The target is a non-heme iron oxygenase ferredoxin subunit from Sporichthya sp.

Target sequence: MGPVDDVKPGFLRQVSVDGVGLCVGRLMDGTLFAVDEMCTHEEVSLVDGYVDGDEVECPAHGSRFDVRTGAVTGEPARVPVRCFALRVEGEKTFVAL

Starting minibinder: SPLTRKEELAIAERELLWGLEYYQEMVKRLKVKIKESKAKLKRLEKEGGPGAEKGARETKSLIALNKKPLAKFKRDIKETKAKLKEVRAQ

Predicted starting complex, target first:
């Protein structure tokens, strides 16, 4: 698994760590985040979705999640996504499980 | 130490430019998605039958769903451009 420092603000990237699929993104203030890759409503990758403020929106049915807490902020999802820590090693940033 | 006014304006401009890049890319992608969905819908309507009719209903729903973020990102572009003009006029 490589560093995620080149993720541009607003954009999302799929990252796998030890077989766990993650959605990594960067907010407009430059903050990196990592959450579960899959929407909890249906098995749709959040990587194909949209960032709006601190939320990611699933492209299938419009579920929304706060990326700092994992909380559902918009239906139809009812179950939060997990949030994962970011680890700095030297000048590189990695996702940690 | 506190940022100077010049440094604050430079940060604000950079963040606005980052947002503009993202919003413009999302509009581009959503327009392509909708165009491709409309082409798929035409094929399904020509094919006919129960499977194609179900696919057509789903495709219509997806087109409607994608129009919402498209409209939102277009507004974001307009607002971001207005804010850039204000920052650059300082």
């Amino acid at each position: 698994m490589g560093p995620v420092d080149d993720v541009k603000p607003g954009f999302l990237r799929q990252v796998s760590v030890d077989g766990v699929g993650l959605c990594v993104g960067r907010l407009m203030d430059g903050t990196l985040f990592a959450v579960d890759e899959m929407c909890t409503h249906e098995e749709v990758s959040l990587v194909d979705g949209y960032v709006d403020g601190d939320e990611v929106e699933c492209p299938a049915h419009g579920s929304r999640f706060d990326v700092r807490t994992g909380a559902v902020t918009g239906e139809p999802a009812r179950v939060p996504v997990r949030c994962f820590a970011l680890r700095v090693e030297g000048e590189k940033t990695f996702v940690a499980l | 130490s506190p940022l100077t006014r010049k440094e604050e304006l430079a940060i604000a401009e950079r963040e606005l430019l980052w947002g503009l890049e993202y919003y413009q890319e999302m509009v581009k992608r959503l327009k392509v998605k909708i165009k491709e969905s409309k082409a798929k819908l035409k094929r399904l309507e020509k094919e006919g039958g129960p499977g194609a009719e179900k696919g057509a209903r789903e495709t219509k729903s997806l087109i409607a769903l994608n129009k919402k973020p498209l409209a939102k990102f277009k507004r974001d572009i307009k607002e971001t451009k207005a804010k850039l003009k204000e920052v650059r006029a300082q």

Every structure and outcome here is a computed prediction, not a laboratory measurement.

Problem: What does Glu21Asp + Tyr22Ser, in the binder's first helix, do to the starting design?

Solution: Predicted affinity falls. Asp21 keeps the salt bridge to target Lys8. Tyr22 lay against target Gly10, Phe11 and Met28 and hydrogen-bonded to the Val51 backbone; serine retains only Met28 and bonds to the Pro9 backbone instead. Binder Tyr23 and Arg29 pick up contacts with Met28 and Phe11, but these probably cannot replace the lost ring. The starting design remains the running best.

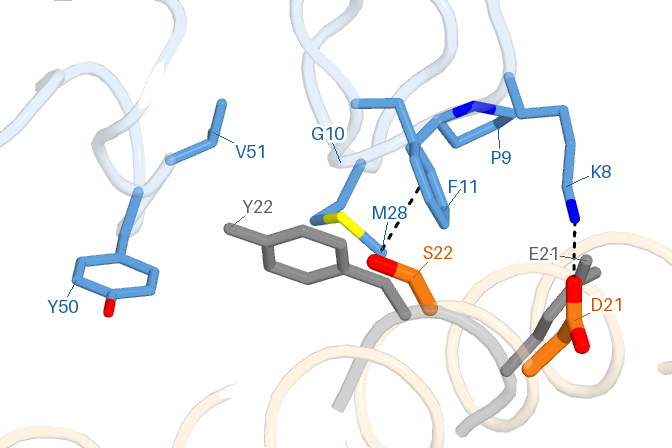
Glu21Asp + Tyr22Ser near target Lys8, Pro9, Phe11, Met28 and Val51, with old side chains gray, new ones orange and target residues blue. Only one of the repeated predictions is pictured each time, with dashes for its possible hydrogen bonds; the text counts only contacts that most of the models share.

Problem: How does Glu25Leu, one turn along the same helix, fare?

Solution: The variant is a poorer predicted binder and is set aside. Leucine rests against target Phe11, as glutamate did, and binder Leu65 adds a contact with target Gly62. The contacts do not explain the loss, but a greasier side chain beside an aromatic ring is no automatic gain.

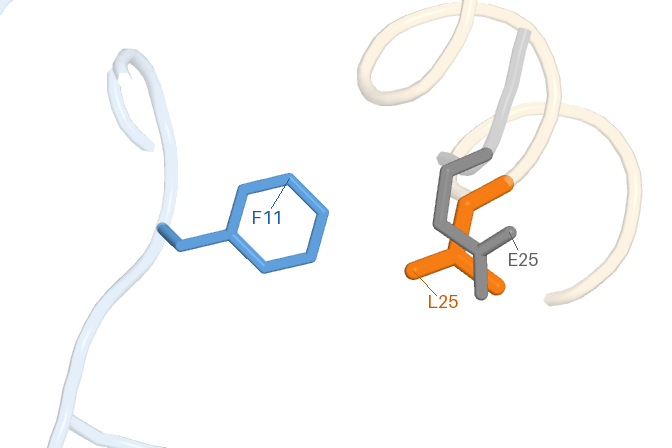
Glu25Leu beside target Phe11.

Problem: What follows from Glu21Gln + Leu30Val, both in the first helix?

Solution: The design is predicted to bind far worse, and no reliable bound arrangement emerges. Glutamine lacks the charge that paired Glu21 with target Lys8, while valine is shorter than the leucine that reached target Tyr50. Either change could be responsible, and neither is kept.

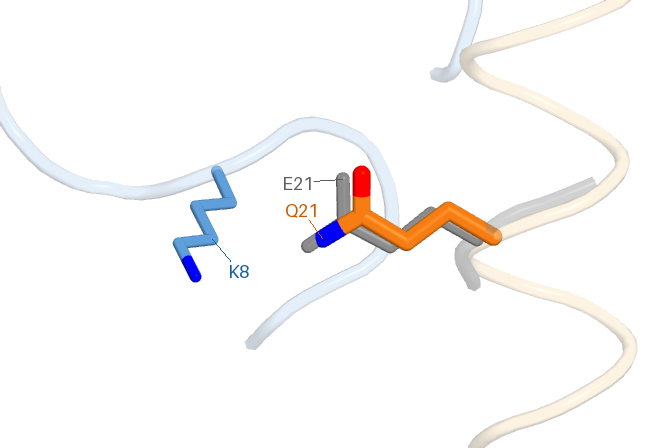
Glu21Gln beside target Lys8.

Problem: What happens with Tyr22Arg + Pro69Glu, one substitution in each helix?

Solution: Predicted affinity drops sharply, and the binder's placement becomes uncertain. Tyr22 covered the target patch around Phe11, and Pro69 sat against target Tyr50. Putting charges on these largely nonpolar surfaces is plausibly costly, though the two effects cannot be separated.

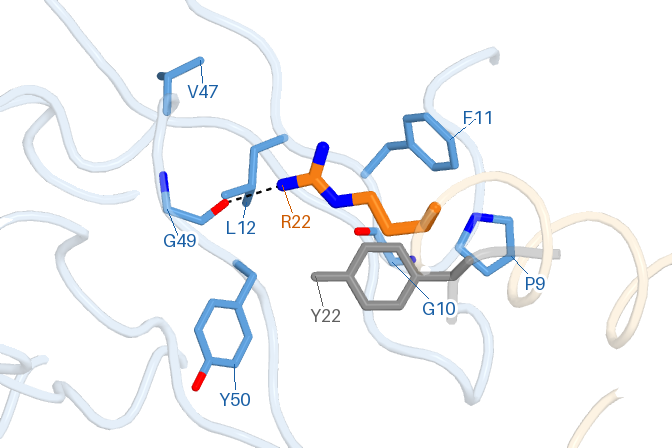
Tyr22Arg near target Pro9, Gly10, Phe11 and Tyr50.

Problem: How does Lys33Arg + Leu65Phe, also split between the helices, compare?

Solution: This design is expected to be a stronger binder and becomes the running best. Lys33 only grazed the target, whereas arginine, with its branched set of donors, hydrogen-bonds to the target's Asp48 backbone and Tyr50. Leu65 touched target Ala60 and His61; the broader phenylalanine spreads over Pro59, His61 and Gly62. Binder Asn66 also gains a hydrogen bond to Tyr50. Both substitutions may contribute, and both carry forward.

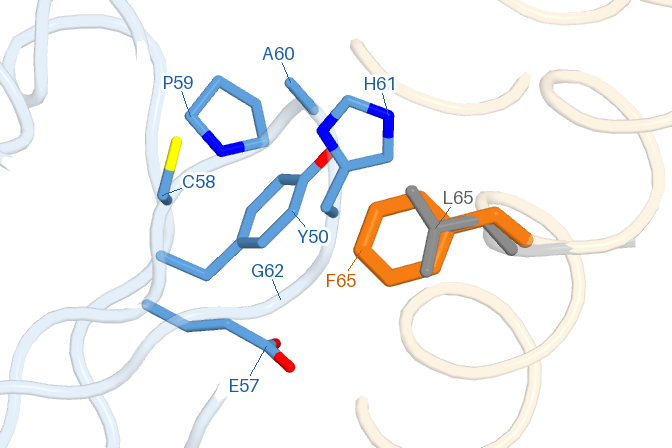
Leu65Phe with target Pro59, Ala60, His61 and Gly62.

Problem: What does Tyr23Leu + Leu30Val, in the first helix, do to the new running best?

Solution: The pair is computed to be highly unfavorable, with no dependable model of the complex. Tyr23 had been leaning on target Met28, and Leu30 on target Tyr50. Both designs with Val30 fare badly, which suggests that leucine's reach matters, although each includes another substitution.

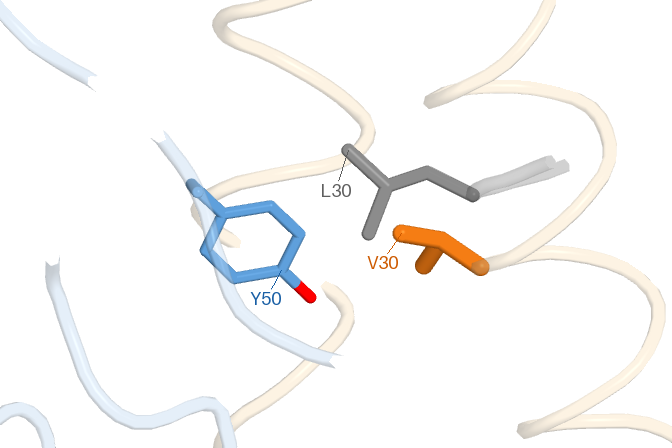
Leu30Val beside target Tyr50.

Problem: And Tyr22Arg + Leu30Tyr, in that same helix?

Solution: This is a far poorer predicted binder, whose position on the target is unresolved. Arginine again replaces the ring that fitted among target Gly10, Phe11, Met28 and Val51. Tyrosine at 30 might crowd target Tyr50, but since Arg22 appeared in an earlier large loss, this round says little about Tyr30 itself.

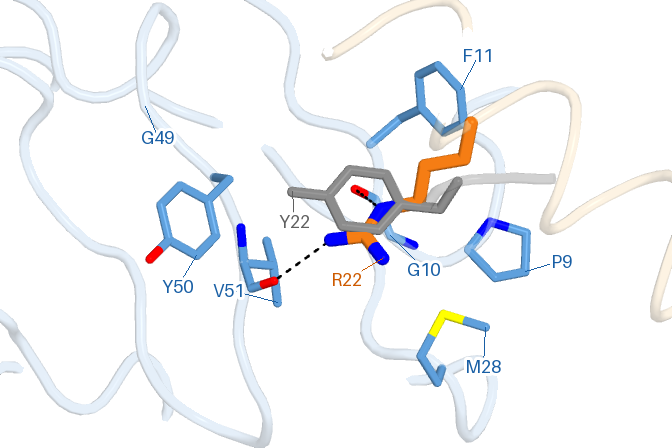
Tyr22Arg near target Gly10, Phe11, Met28 and Val51.

Problem: What is the effect of Arg29Lys, which preserves a positive charge in the first helix?

Solution: The design is predicted to bind worse. Arg29 brushed target Phe11, while lysine makes only glancing contact with target Val47, Asp48 and Gly49. Binder Phe65 adds a contact with target Ala60. Such faint changes explain little, but charge alone seems not to account for arginine's role, and Arg29 stays.

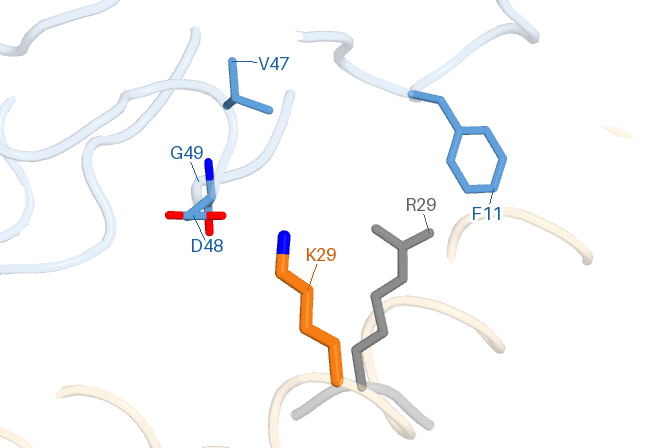
Arg29Lys near target Phe11, Val47, Asp48 and Gly49.

Problem: What about the reverse exchange, Lys68Arg, in the second helix?

Solution: Predicted affinity is about the same. Lys68 had no lasting contact with the target. Arginine forms a salt bridge with target Glu57 but also approaches the like-charged target Arg64, so attraction and repulsion may cancel. Binder Phe65 again picks up target Ala60. The running best keeps Lys68.

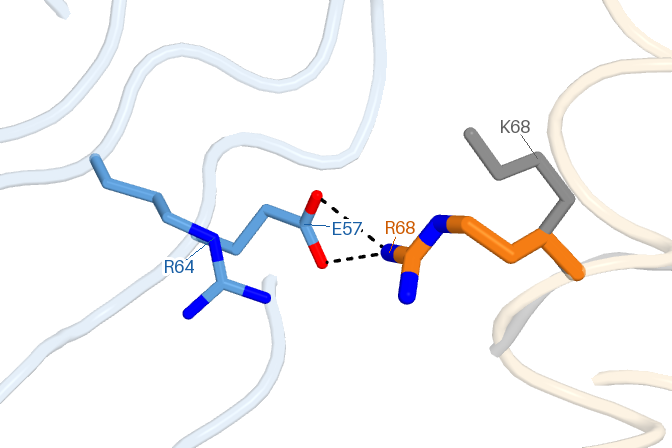
Lys68Arg with target Glu57 and Arg64.

Problem: How does the second helix respond to Phe65Asn + Phe73Val?

Solution: The variant is expected to be a much weaker binder, and it cannot be placed with confidence. Phe65 covered target Pro59, His61 and Gly62, and Phe73 pressed against target Tyr50. A small polar residue and a short branched one probably leave much of that surface uncovered.

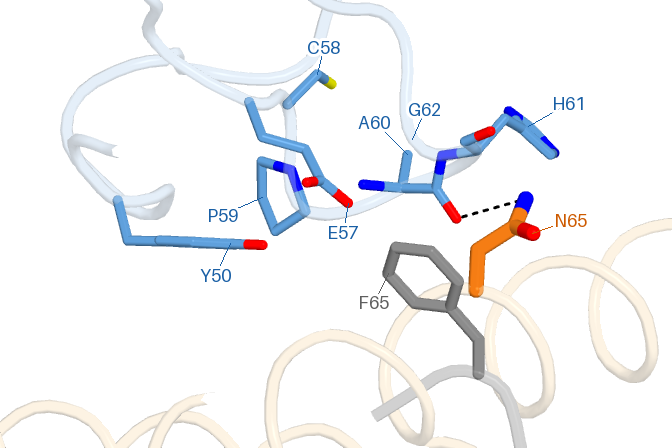
Phe65Asn near target Pro59, His61 and Gly62.

Problem: What comes of Tyr22Leu + Phe73Tyr, with one change in each helix?

Solution: Predicted affinity falls steeply, and the bound geometry is unclear. Leucine is nonpolar, but has neither the flat ring that met target Phe11 nor the hydroxyl to bond with the target's Val51 backbone. Tyr73 adds a hydroxyl to the ring that met target Tyr50. The blame cannot be divided, though every replacement of Tyr22 so far accompanies a loss.

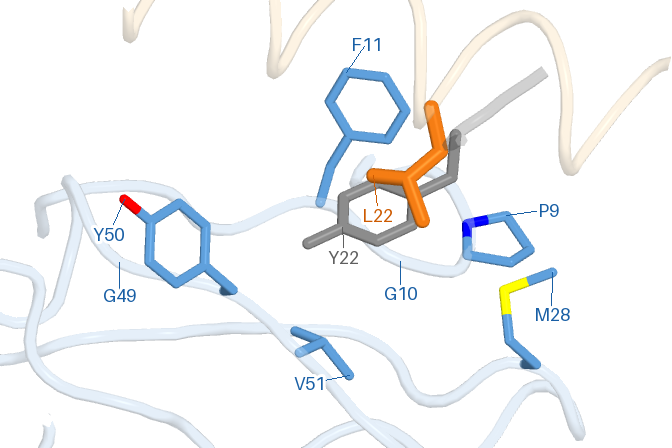
Tyr22Leu near target Gly10, Phe11, Met28 and Val51.

Problem: How does Glu25Leu + Leu62Pro, again involving both helices, turn out?

Solution: It is predicted to bind far worse, with no trustworthy docking arrangement. Glu25 lay against target Phe11, and Leu25 was already unfavorable alone. Leu62 only skimmed target Pro59 and Ala60, so any further cost may be structural: proline lacks the backbone hydrogen that holds a helix together.

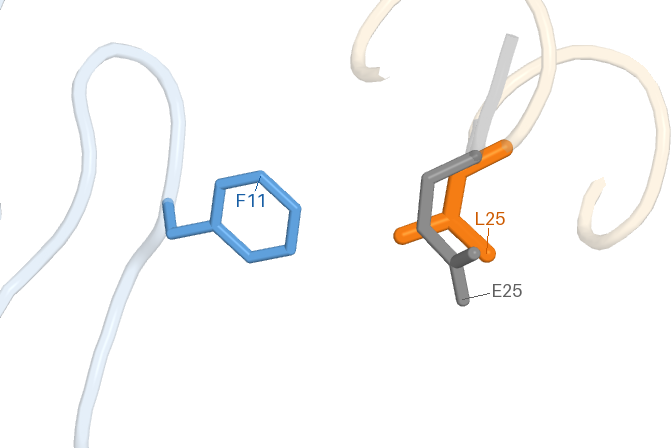
Glu25Leu next to target Phe11.

Problem: What does Glu15Arg + Glu21Asp do in the first helix?

Solution: Predicted affinity rises, and this becomes the running best. Glu15 made slight contact with target Met28; arginine settles against target Asp29, where a positive charge should be more welcome, although no salt bridge is modelled. Asp21 keeps the salt bridge to target Lys8 while giving up glutamate's additional packing there. Binder Phe65 gains target Ala60. Neither substitution is tested alone, and both carry forward.

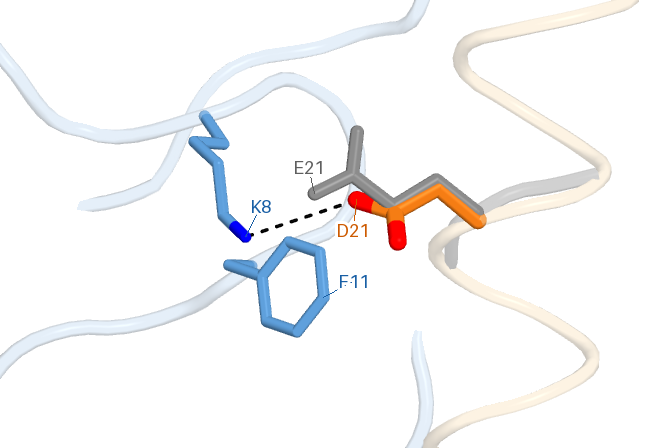
Glu21Asp with target Lys8 and Phe11.

Problem: What happens when Arg33Ile is made further along that helix?

Solution: The result is a poorer predicted binder. Arg33 lay against target Tyr50 and hydrogen-bonded to it and to the target's Asp48 backbone. Isoleucine holds no stable contact, and the bond from binder Asn66 to Tyr50 disappears too. The site appears to favor a long hydrogen-bond donor, so Arg33 stays.

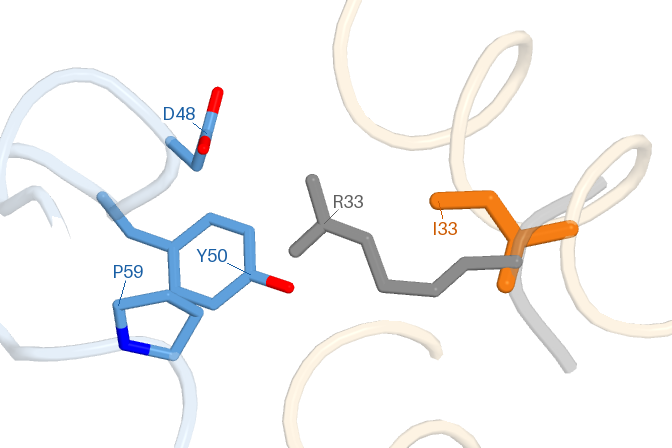
Arg33Ile near target Asp48, Tyr50 and Pro59.

Problem: How do the first-helix neighbors Glu25Ile + Met26Phe fare?

Solution: They are computed to be strongly unfavorable, leaving the binding mode in doubt. Glu25 contacted target Phe11, and Met26 contacted target Tyr50. Branched isoleucine and rigid phenylalanine may fit less easily than the flexible originals, though either could dominate the loss.

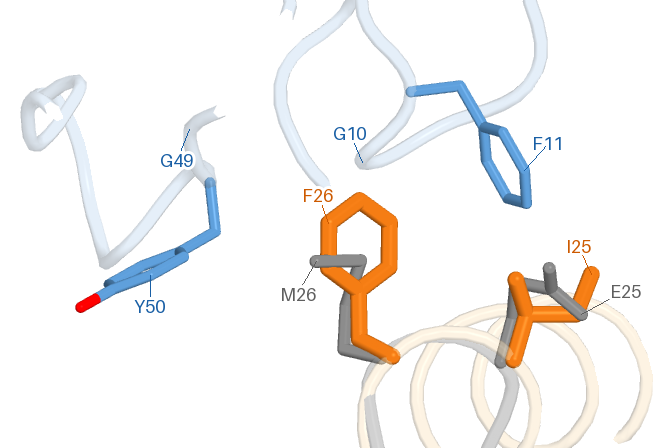
Glu25Ile + Met26Phe near target Phe11 and Tyr50.

Problem: What does Pro69Val do in the second helix?

Solution: The design is predicted to bind better and becomes the running best. Valine sits against target Tyr50, as proline did. Meanwhile binder Phe65 loses target Ala60 and His61, and binder Asn66 loses its bond to Tyr50, so the contacts do not explain the gain. Valine may steady the helix by restoring a backbone hydrogen bond while staying small and nonpolar.

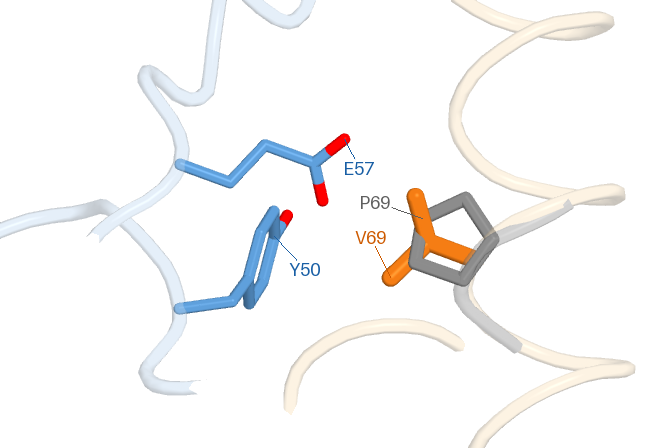
Pro69Val near target Tyr50 and Glu57.

Problem: How does Arg29Tyr, in the first helix, compare?

Solution: The variant is expected to be a far weaker binder. Arginine's light touch on target Phe11 gives way to no persistent contact, and binder Arg33 loses its hydrogen bond to the target's Asp48 backbone. Since lysine also falls short here, Arg29 may help position its neighbors, though the contacts only partly account for so large a loss.

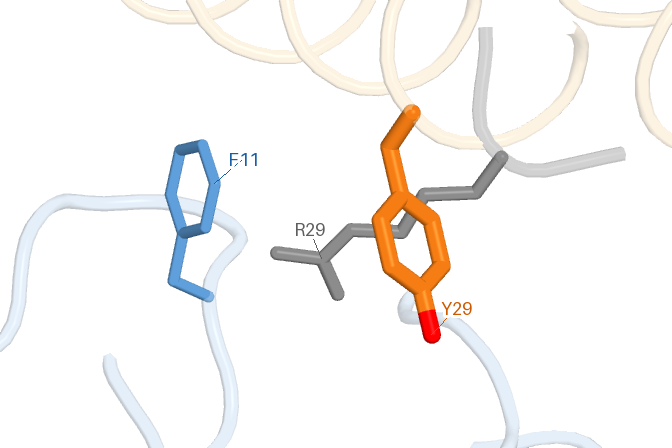
Arg29Tyr near target Phe11.

The best design overall carries Glu15Arg + Glu21Asp + Lys33Arg + Leu65Phe + Pro69Val. It is a far better predicted binder than the start, and its interface is modelled with confidence.

Final sequence: SPLTRKEELAIAERRLLWGLDYYQEMVKRLKVRIKESKAKLKRLEKEGGPGAEKGARETKSLIAFNKKVLAKFKRDIKETKAKLKEVRAQ

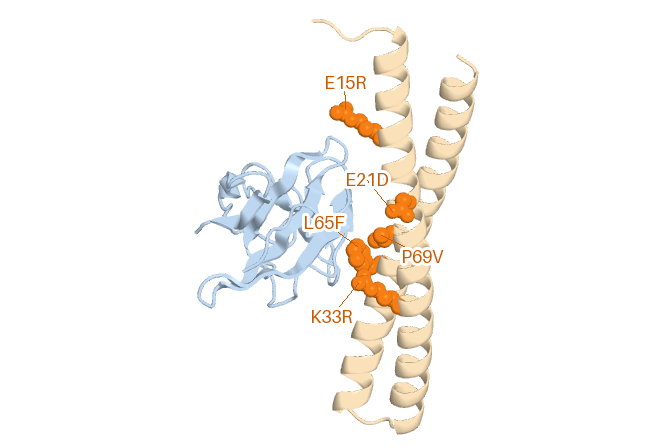
The final complex, with the target pale blue, the binder pale orange and side chains that differ from the start as orange spheres.

The predictions favor a binder that surrounds target Tyr50 with nonpolar side chains from both helices: Met26, Leu30, Val69 and Phe73. Arg33 adds hydrogen bonds to that tyrosine and the target's Asp48 backbone. Aromatic rings cover the flanking patches, with Tyr22 on target Gly10, Phe11, Met28 and Val51, Trp18 on target Pro9 and Met28, and Phe65 on target Glu57, Pro59 and Gly62. Around them, the favored charges complement the target's: an acid at binder position 21 for Lys8, Arg15 near Asp29, and Lys72 for Asp52. Binder Glu25 and Arg29, beside target Phe11, are best retained despite their modest contacts.

The predictions disfavor leucine at 25, lysine or tyrosine at 29, and isoleucine at 33. With less certainty, because these changes came in pairs, they also argue against replacing Tyr22, shrinking the side chains around target Tyr50, or putting proline at 62. An extra salt bridge close to a like charge, as at position 68, brings no predicted gain.